Researcher: The target is the chaperone NapD from Burkholderiales.

Target sequence: MGLRRLDLSADHRGLARMTRKTQAVDEIHIAGVIVHTRQPHTVAACSAMDALEGMDVAQFSPEGRVVAVVEAPSAGAVMDLLDQVRGIEGVLNVALVYQHAEPADAMNEEMGP

Starting nanobody, numbered sequentially along the chain: QVQLQESGGGSVQAGGSLKLSCAASGRDFFRMKIGWFRQAPGQDREFVATIKSYGGQRYADSVKGRFTISRDNAKNTGYLQMNSLKPEDTAVYYCAARAVSLRLHPSNFTYWGQGTQVTVSS

In silico complex, binder last:
Amino acid sequence: MGLRRLDLSADHRGLARMTRKTQAVDEIHIAGVIVHTRQPHTVAACSAMDALEGMDVAQFSPEGRVVAVVEAPSAGAVMDLLDQVRGIEGVLNVALVYQHAEPADAMNEEMGP
Amino acid sequence: QVQLQESGGGSVQAGGSLKLSCAASGRDFFRMKIGWFRQAPGQDREFVATIKSYGGQRYADSVKGRFTISRDNAKNTGYLQMNSLKPEDTAVYYCAARAVSLRLHPSNFTYWGQGTQVTVSS
């Protein structure tokens, strides 16, 4: 997903792009990850992952495979979180399954009463 | 399907405490992220706190240090301990829940309770 916002009113340089991450505050990056852990460490790794802001552990398997979802303001912030996960005791591998960006207000689904 | 019922609301003087409960019925409570939200008259519903399936917690700045979210998976119940209450905390408090899934936006909550009133008098 490559939504880019450029304000060129000031200098007309026609930058396409992407620019700087104009503080990507307009976007939310969502990533699915699979983390392989040594089996004795899996539950503790889930707890450590869940303590990270922007990371929600969905489930784990008896074999030590952990499924999690990451939400962060930029692709770089996603990668920083994955680097932190790689440092957790018992983590053997972190695989990014998907990543995409959405506008911050795109999640207007009403779940209220 | 999950149904949520809040309890523990009521009236209390400023500086007092209340503990809200969120009883869940249905399957897989332990896989759910639990949230508390509140809505004061004339205001939009606002986030208060969440607790994730494996214990991670997050709080709104306005309640940090005063409120504590917790859960008891054996009883299928979430809790919000509210201390040092202020008149500004007066609101209807809602429990909410969602399963974490690769296919769902992580911030959205699927299930909501009907709300419990909390009134804090000066």

Modeller: All structures and outcomes here are computed predictions, untested by experiment.

Researcher: What does S101L do in the nanobody's CDR3?

Modeller: Ser101 only grazes the target's Val69. The variant ranks worse than the starting design, which remains the running best. It has no reliable pose, so the cause is unclear.

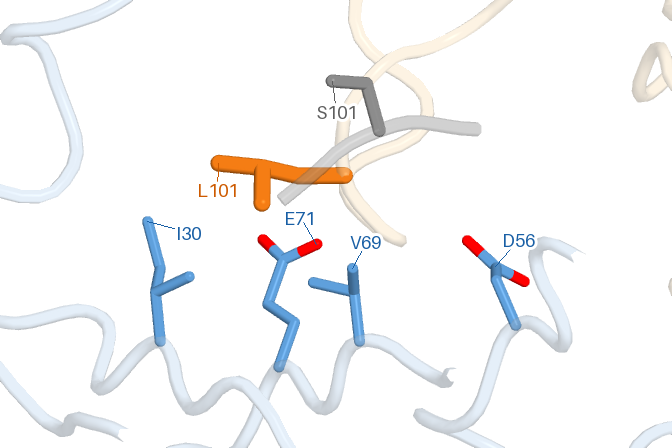
S101L laid onto the earlier pose near target Ile30, Asp56, Val69 and Glu71, with the old side chain gray, the new one orange and target residues blue. Each close-up shows one of several predicted models, with close polar atoms joined by dashes; the discussion ignores those that don't recur across predictions.

Researcher: What about R31L, Y54M and L102R together?

Modeller: Arg31 in CDR1 hydrogen-bonds to target Gln59. Tyr54 in CDR2 lies against target Cys46, Asp50, Val57 and Phe60, and its backbone bonds to Asp50. Leu102 in CDR3 rests on target Gly32, Val67 and Tyr98, with a backbone bond to Tyr98. The calculation strongly disfavors this variant and finds no dependable pose. Losing a hydrogen bond, removing a ring and putting charge on a nonpolar patch could each contribute.

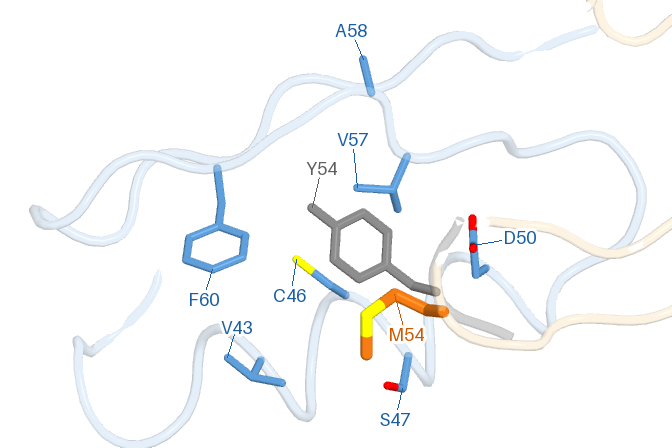
Y54M laid onto the earlier pose near target Cys46, Asp50, Val57 and Phe60.

Researcher: And R58K in CDR2?

Modeller: Arg58 forms a salt bridge with target Glu53. The variant ranks about level with the running best and is not kept. The binder sits differently, but lysine still pairs with Glu53, so either positive side chain seems to serve.

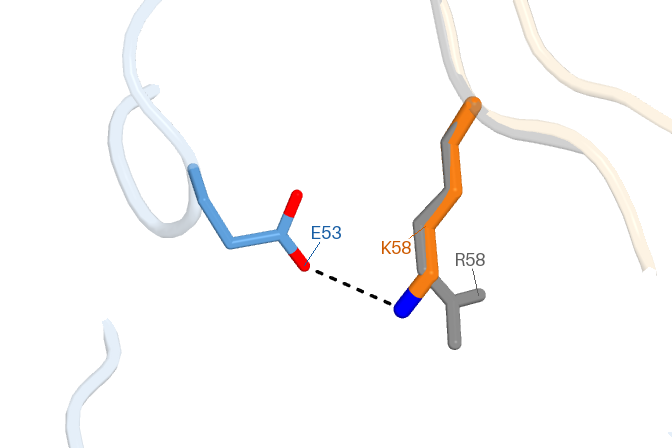
R58K beside target Glu53, with the old binder laid onto the new pose.

Researcher: How do V100I, P106G and S107R fare in CDR3?

Modeller: Val100 contacts target Asp56, Ala58 and Val69, Pro106 leans on target Ile30 and Glu71, and Ser107 just brushes Glu71. This variant is a better predicted binder and becomes the running best. In an altered pose, Ile100 retains Asp56 and Ala58, Gly106 skims target Glu102, and Arg107 meets target Ile28 and forms a salt bridge with Glu71. The binder's framework residues Phe37 and Phe47 also reach the target's acidic tail. The charge pair and broader interface plausibly help, though no single substitution can take the credit.

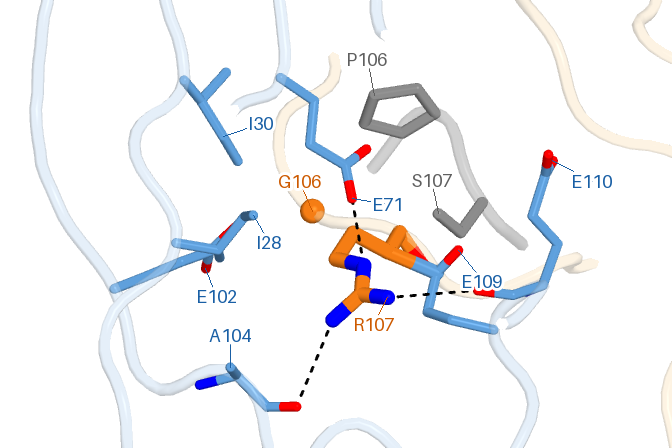
S107R and P106G near target Ile28, Ile30, Glu71 and Glu102.

Researcher: On that design, what comes of S53M, L102I and R107H?

Modeller: Ser53 in CDR2 lightly touches target Asp50 and Val57, Leu102 sits on target Gly32, Val67 and Tyr98, and Arg107 pairs with target Glu71. The variant scores below the running best. Met53 reaches target Ala58, and Ile102 preserves leucine's contacts. His107 touches target Ile28, Ile30, Glu71 and Glu102 but, being mostly neutral, forms no salt bridge. That may matter, as may the loss of binder Gly56's backbone bond to Asp50.

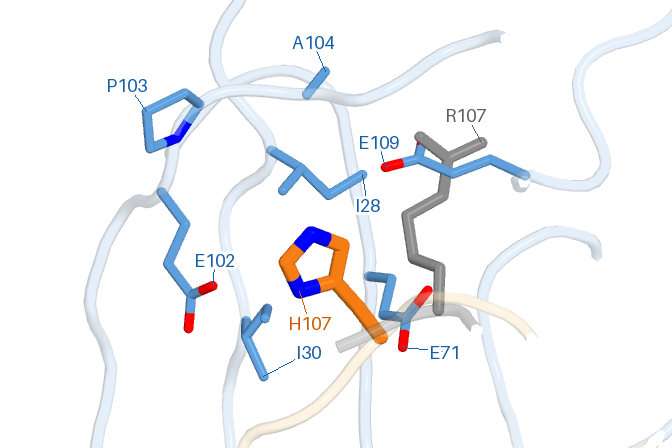
R107H among target Ile28, Ile30, Glu71 and Glu102.

Researcher: What if the only substitution is S53A?

Modeller: Ser53 has just that light contact with target Asp50 and Val57. The calculation neither favors nor disfavors the variant, so the running best stands. Alanine touches the same residues, suggesting the hydroxyl adds little. Binder Gly56 loses its bond to Asp50 without evident cost.

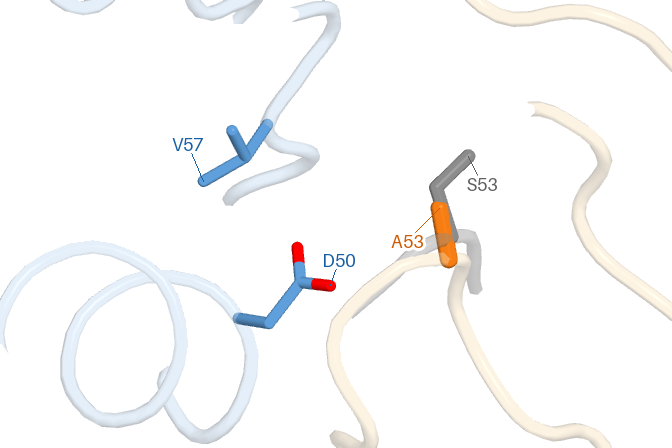
S53A beside target Asp50 and Val57.

Researcher: Take Y54F, G106Y and F109M.

Modeller: Tyr54 now contacts target Cys46, Asp50, Val57, Gln59 and Phe60. In CDR3, Gly106 skims target Glu102, and Phe109 brushes target residues Asn108 to Glu110. The result is a poorer predicted binder, with a changed pose. Phe54 keeps all of tyrosine's partners except Gln59, while neither Tyr106 nor Met109 finds a lasting contact. The missing hydroxyl or a rearranged CDR3 could be responsible.

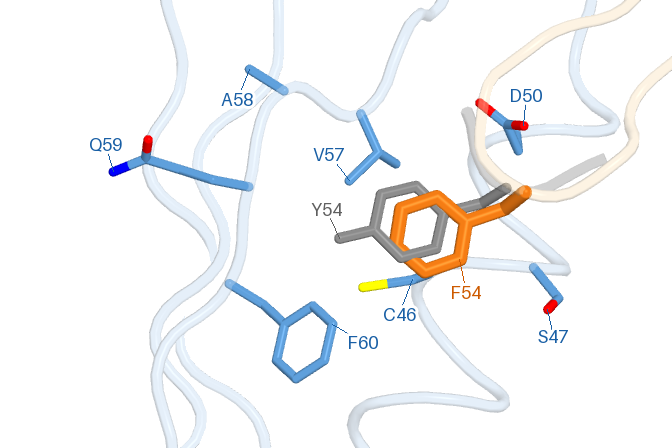
Y54F near target Cys46, Asp50, Val57, Gln59 and Phe60.

Researcher: And Y54N by itself?

Modeller: Tyr54 spans the patch from the target's helical Cys46 and Asp50 to its strand residues Val57, Gln59 and Phe60. The variant ranks far worse and yields no trustworthy pose. A small polar amide probably cannot cover this partly nonpolar surface as the ring does.

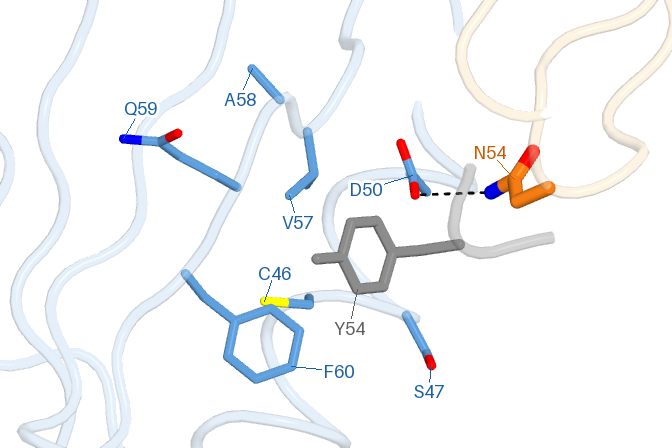
Y54N near target Cys46, Asp50, Val57 and Phe60.

Researcher: What happens with G55K, G106R and R107I?

Modeller: The backbone of Gly55 in CDR2 bonds to target Asp50, Gly106 is at the edge of target Glu102, and Arg107 contacts target Ile28 and Glu71. The calculation disfavors the combination. Lys55 keeps the backbone bond, Arg106 finds no regular partner, and Ile107 lies against target Ile30, Glu71 and Met107 without a salt bridge. Added positive charge seems of little use when it reaches no acid, though the three effects cannot be separated.

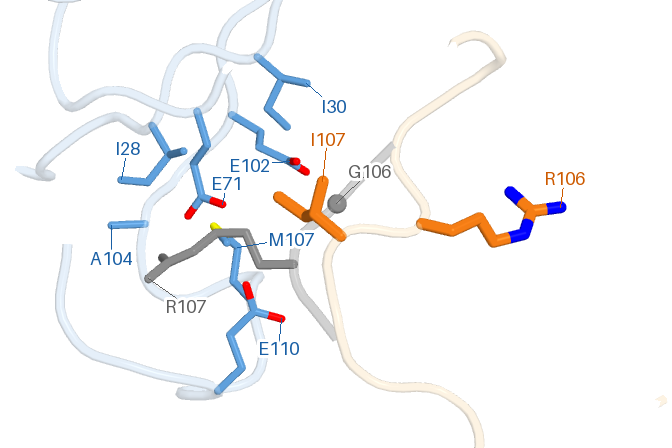
R107I and G106R near target Ile30, Glu71, Glu102 and Met107.

Researcher: What about N108R in CDR3?

Modeller: The binder's Asn108 rests against the target's own Asn108. The variant scores above the running best and replaces it. Arg108 forms a salt bridge with target Glu110, which binder Arg58 gives up, and binder Lys33 gains a hydrogen bond to the backbone of target Pro113. Binder Asp44 comes close to the like-charged target Glu109, but a long positive side chain facing the acidic tail apparently outweighs that.

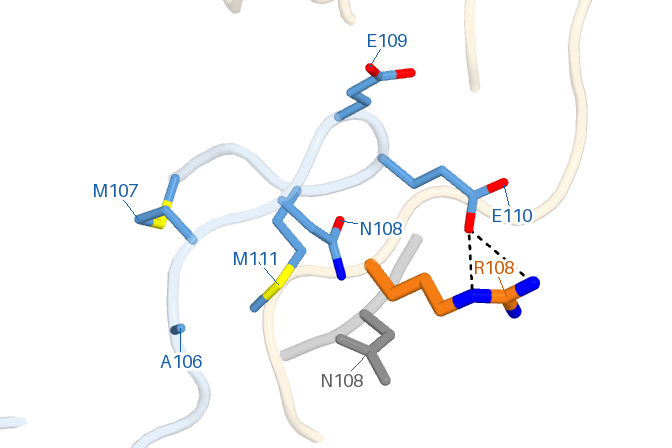
N108R beside target Asn108, Glu109, Glu110 and Met111.

Researcher: With Arg108 in place, how does K33R do in CDR1?

Modeller: Lys33 forms a salt bridge with target Asp56, and both bonds to and lies against target Pro113. The variant ranks worse. Arginine retains the salt bridge and hydrogen bond but loses the packing with Pro113, and binder Phe37 parts from target Met111. The slimmer lysine may fit better beside the tail.

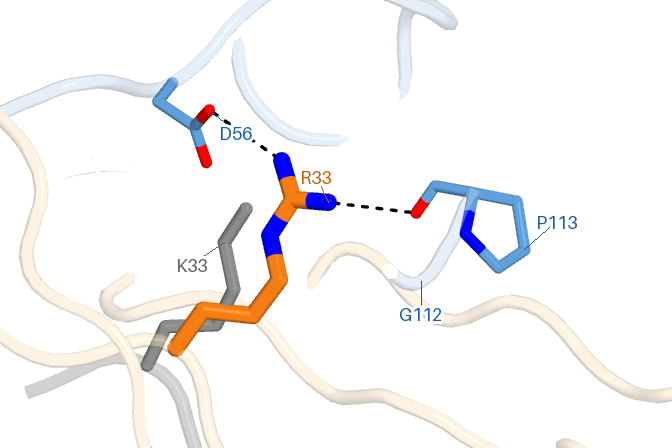
K33R near target Asp56, Gly112 and Pro113.

Researcher: And T110V?

Modeller: Thr110 in CDR3 has no consistent contact with the target. The variant is a poorer predicted binder. Valine makes none either, but the binder moves: Lys33 loses target Pro113 and Phe37 loses target Met111, while Arg107 regains a salt bridge to target Glu71 that the running best no longer has. Any effect is presumably indirect, perhaps through loop shape.

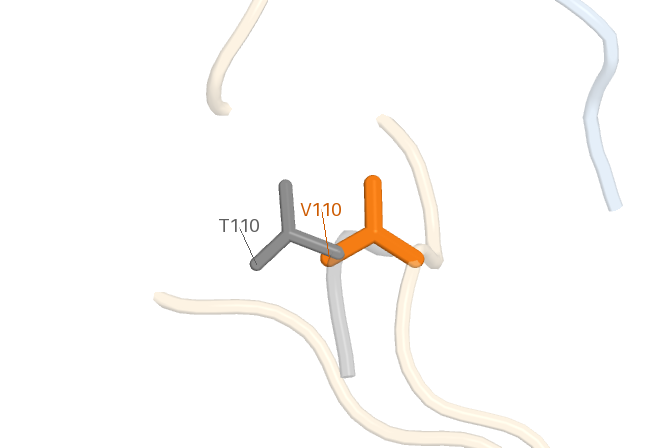
T110V, with no target residue close enough to be drawn.

Researcher: What does A99D do?

Modeller: Ala99, also in CDR3, makes no regular target contact. This variant scores below the running best. Asp99 stays clear of the target too, yet binder His105 loses target Ile30 and Glu102, and binder Gly106 loses its backbone bond to target Glu71. The new charge may disturb the loop that positions them.

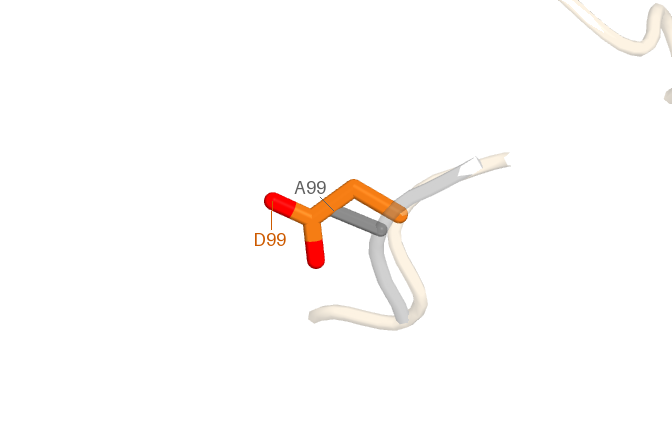
A99D, with no target residue near enough to appear.

Researcher: Suppose Y54F, R58K and S101L are combined.

Modeller: Tyr54 covers its patch around target Val57 and Phe60, Arg58 pairs with target Glu53 and touches Pro113, and Ser101 grazes target Ala58 and Val69. The variant ranks far worse. With the binder repositioned, Phe54 again lacks Gln59, Lys58 pairs with target Glu110 instead, Leu101 only skims Val69, and Lys33 loses Pro113. S101L was disfavored alone on the starting design, which makes it a suspect, but the others may contribute.

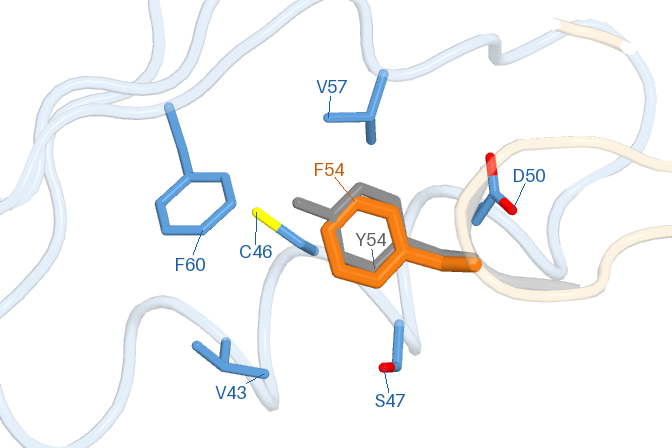
Y54F near target Cys46, Asp50, Val57 and Phe60, with the old binder laid onto the new pose.

Researcher: How about Y54H?

Modeller: Tyr54 lies across target Cys46, Asp50, Val57, Gln59 and Phe60. Histidine there is heavily disfavored by the calculation, and no convincing pose emerges. Its smaller, more polar ring probably covers the patch poorly.

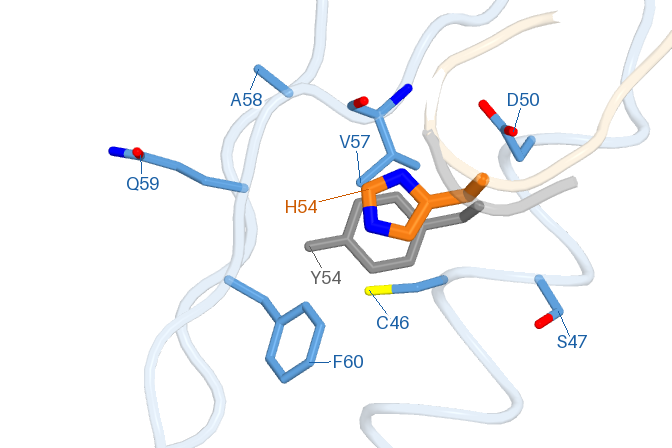
Y54H near target Cys46, Asp50, Val57 and Phe60.

Researcher: And G56A in CDR2?

Modeller: Gly56 bonds to target Asp50 through its backbone. The variant is a much poorer predicted binder. Ala56 presses against Asp50 without that bond, and binder His105 loses its hydrogen bond to target Glu102. Since S53A lost the Asp50 bond at no evident cost, the likelier cause is a methyl group crowding the site or straining a turn that suits glycine.

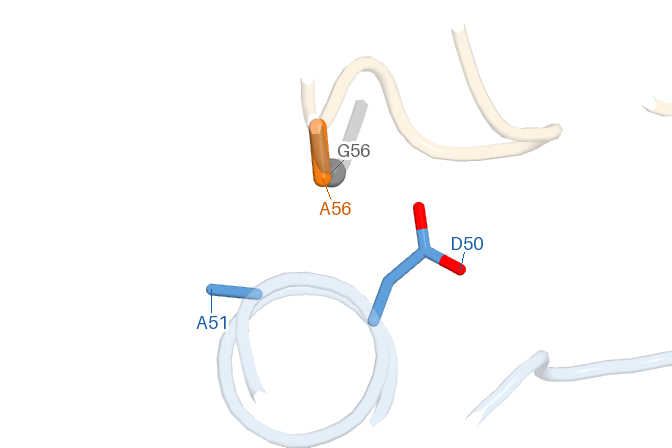
G56A beside target Asp50 and Ala51.

Researcher: What does Y54W give?

Modeller: It replaces the tyrosine ring that sits between target Cys46, Asp50, Val57, Gln59 and Phe60. The variant scores far below the running best, with no reliable pose. Tryptophan may be too bulky. Taken with asparagine and histidine, this suggests a site selective for size and shape.

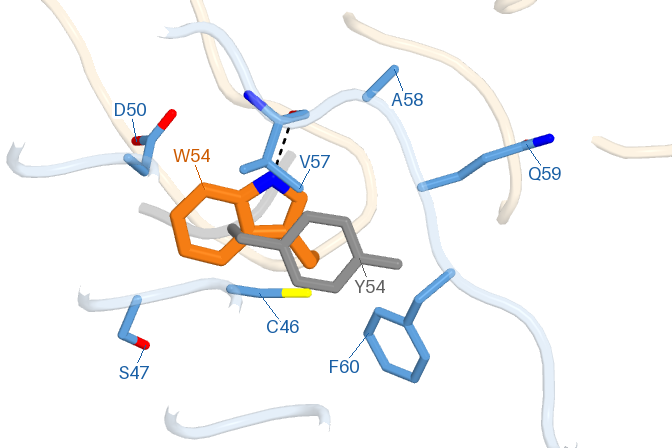
Y54W near target Cys46, Asp50, Val57 and Phe60.

Researcher: What about T50N, I100Y and R107K?

Modeller: Thr50 in CDR2 brushes target Pro113, and Ile100 contacts target Asp56 and Ala58. Arg107 now lies along target Met107, Met111 and Gly112, with a backbone bond to Gly112. The variant ranks worse. In a different pose, Tyr100 hydrogen-bonds to target Asp56 and Glu71 and touches Val69, but Asn50 and Lys107 have no lasting partners, and Lys33 loses Pro113. The new bonds may not make up for the looser hold on the tail.

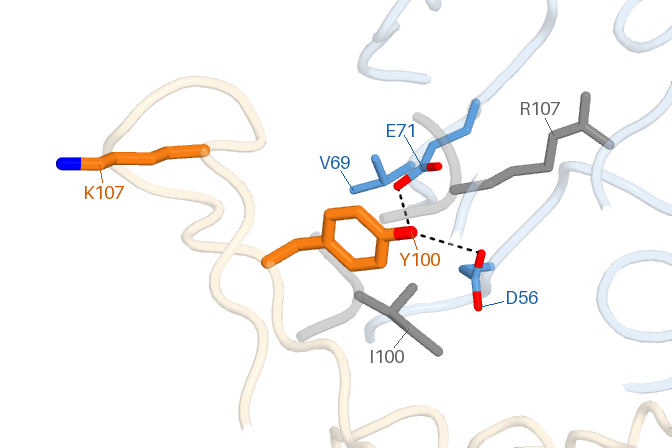
I100Y and R107K with target Asp56, Val69 and Glu71, the old binder laid onto the new pose.

Researcher: Which design is best overall, and what does this target want?

Modeller: The best carries V100I, P106G, S107R and N108R. It ranks far better than the start, with moderate confidence in its predicted interface.

Its sequence is: QVQLQESGGGSVQAGGSLKLSCAASGRDFFRMKIGWFRQAPGQDREFVATIKSYGGQRYADSVKGRFTISRDNAKNTGYLQMNSLKPEDTAVYYCAARAISLRLHGRRFTYWGQGTQVTVSS

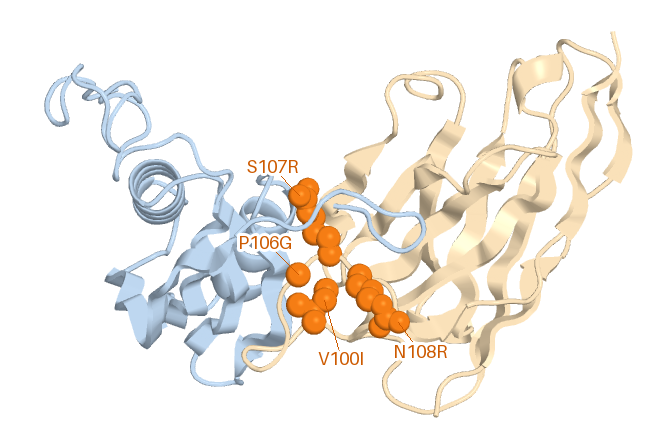
The whole final complex, with the target pale blue, the binder pale orange and side chains that differ from the start as orange spheres.

Modeller: In CDR2, the predictions favor tyrosine at 54 against target Cys46, Val57 and Phe60, and glycine at 56 beside target Asp50. In CDR3, nonpolar Ile100 and Leu102 cover the target's strands, though their individual contributions are not isolated.

They also favor positive side chains that reach the target's acids: binder Lys33 and Lys52 at Asp56, Arg58 at Glu53, and Arg108 at Glu110, the one gain traced to a single substitution. Binder Arg107 and framework Phe37 and Phe47 add contact along the target's tail. On earlier designs, lysine at 58 and alanine at 53 are tolerated.

The predictions argue against replacing binder Tyr54 or Gly56, and against arginine at 33, leucine at 101, aspartate at 99 or valine at 110. Those last two positions make no lasting contact with the target, yet appear to support the residues that do.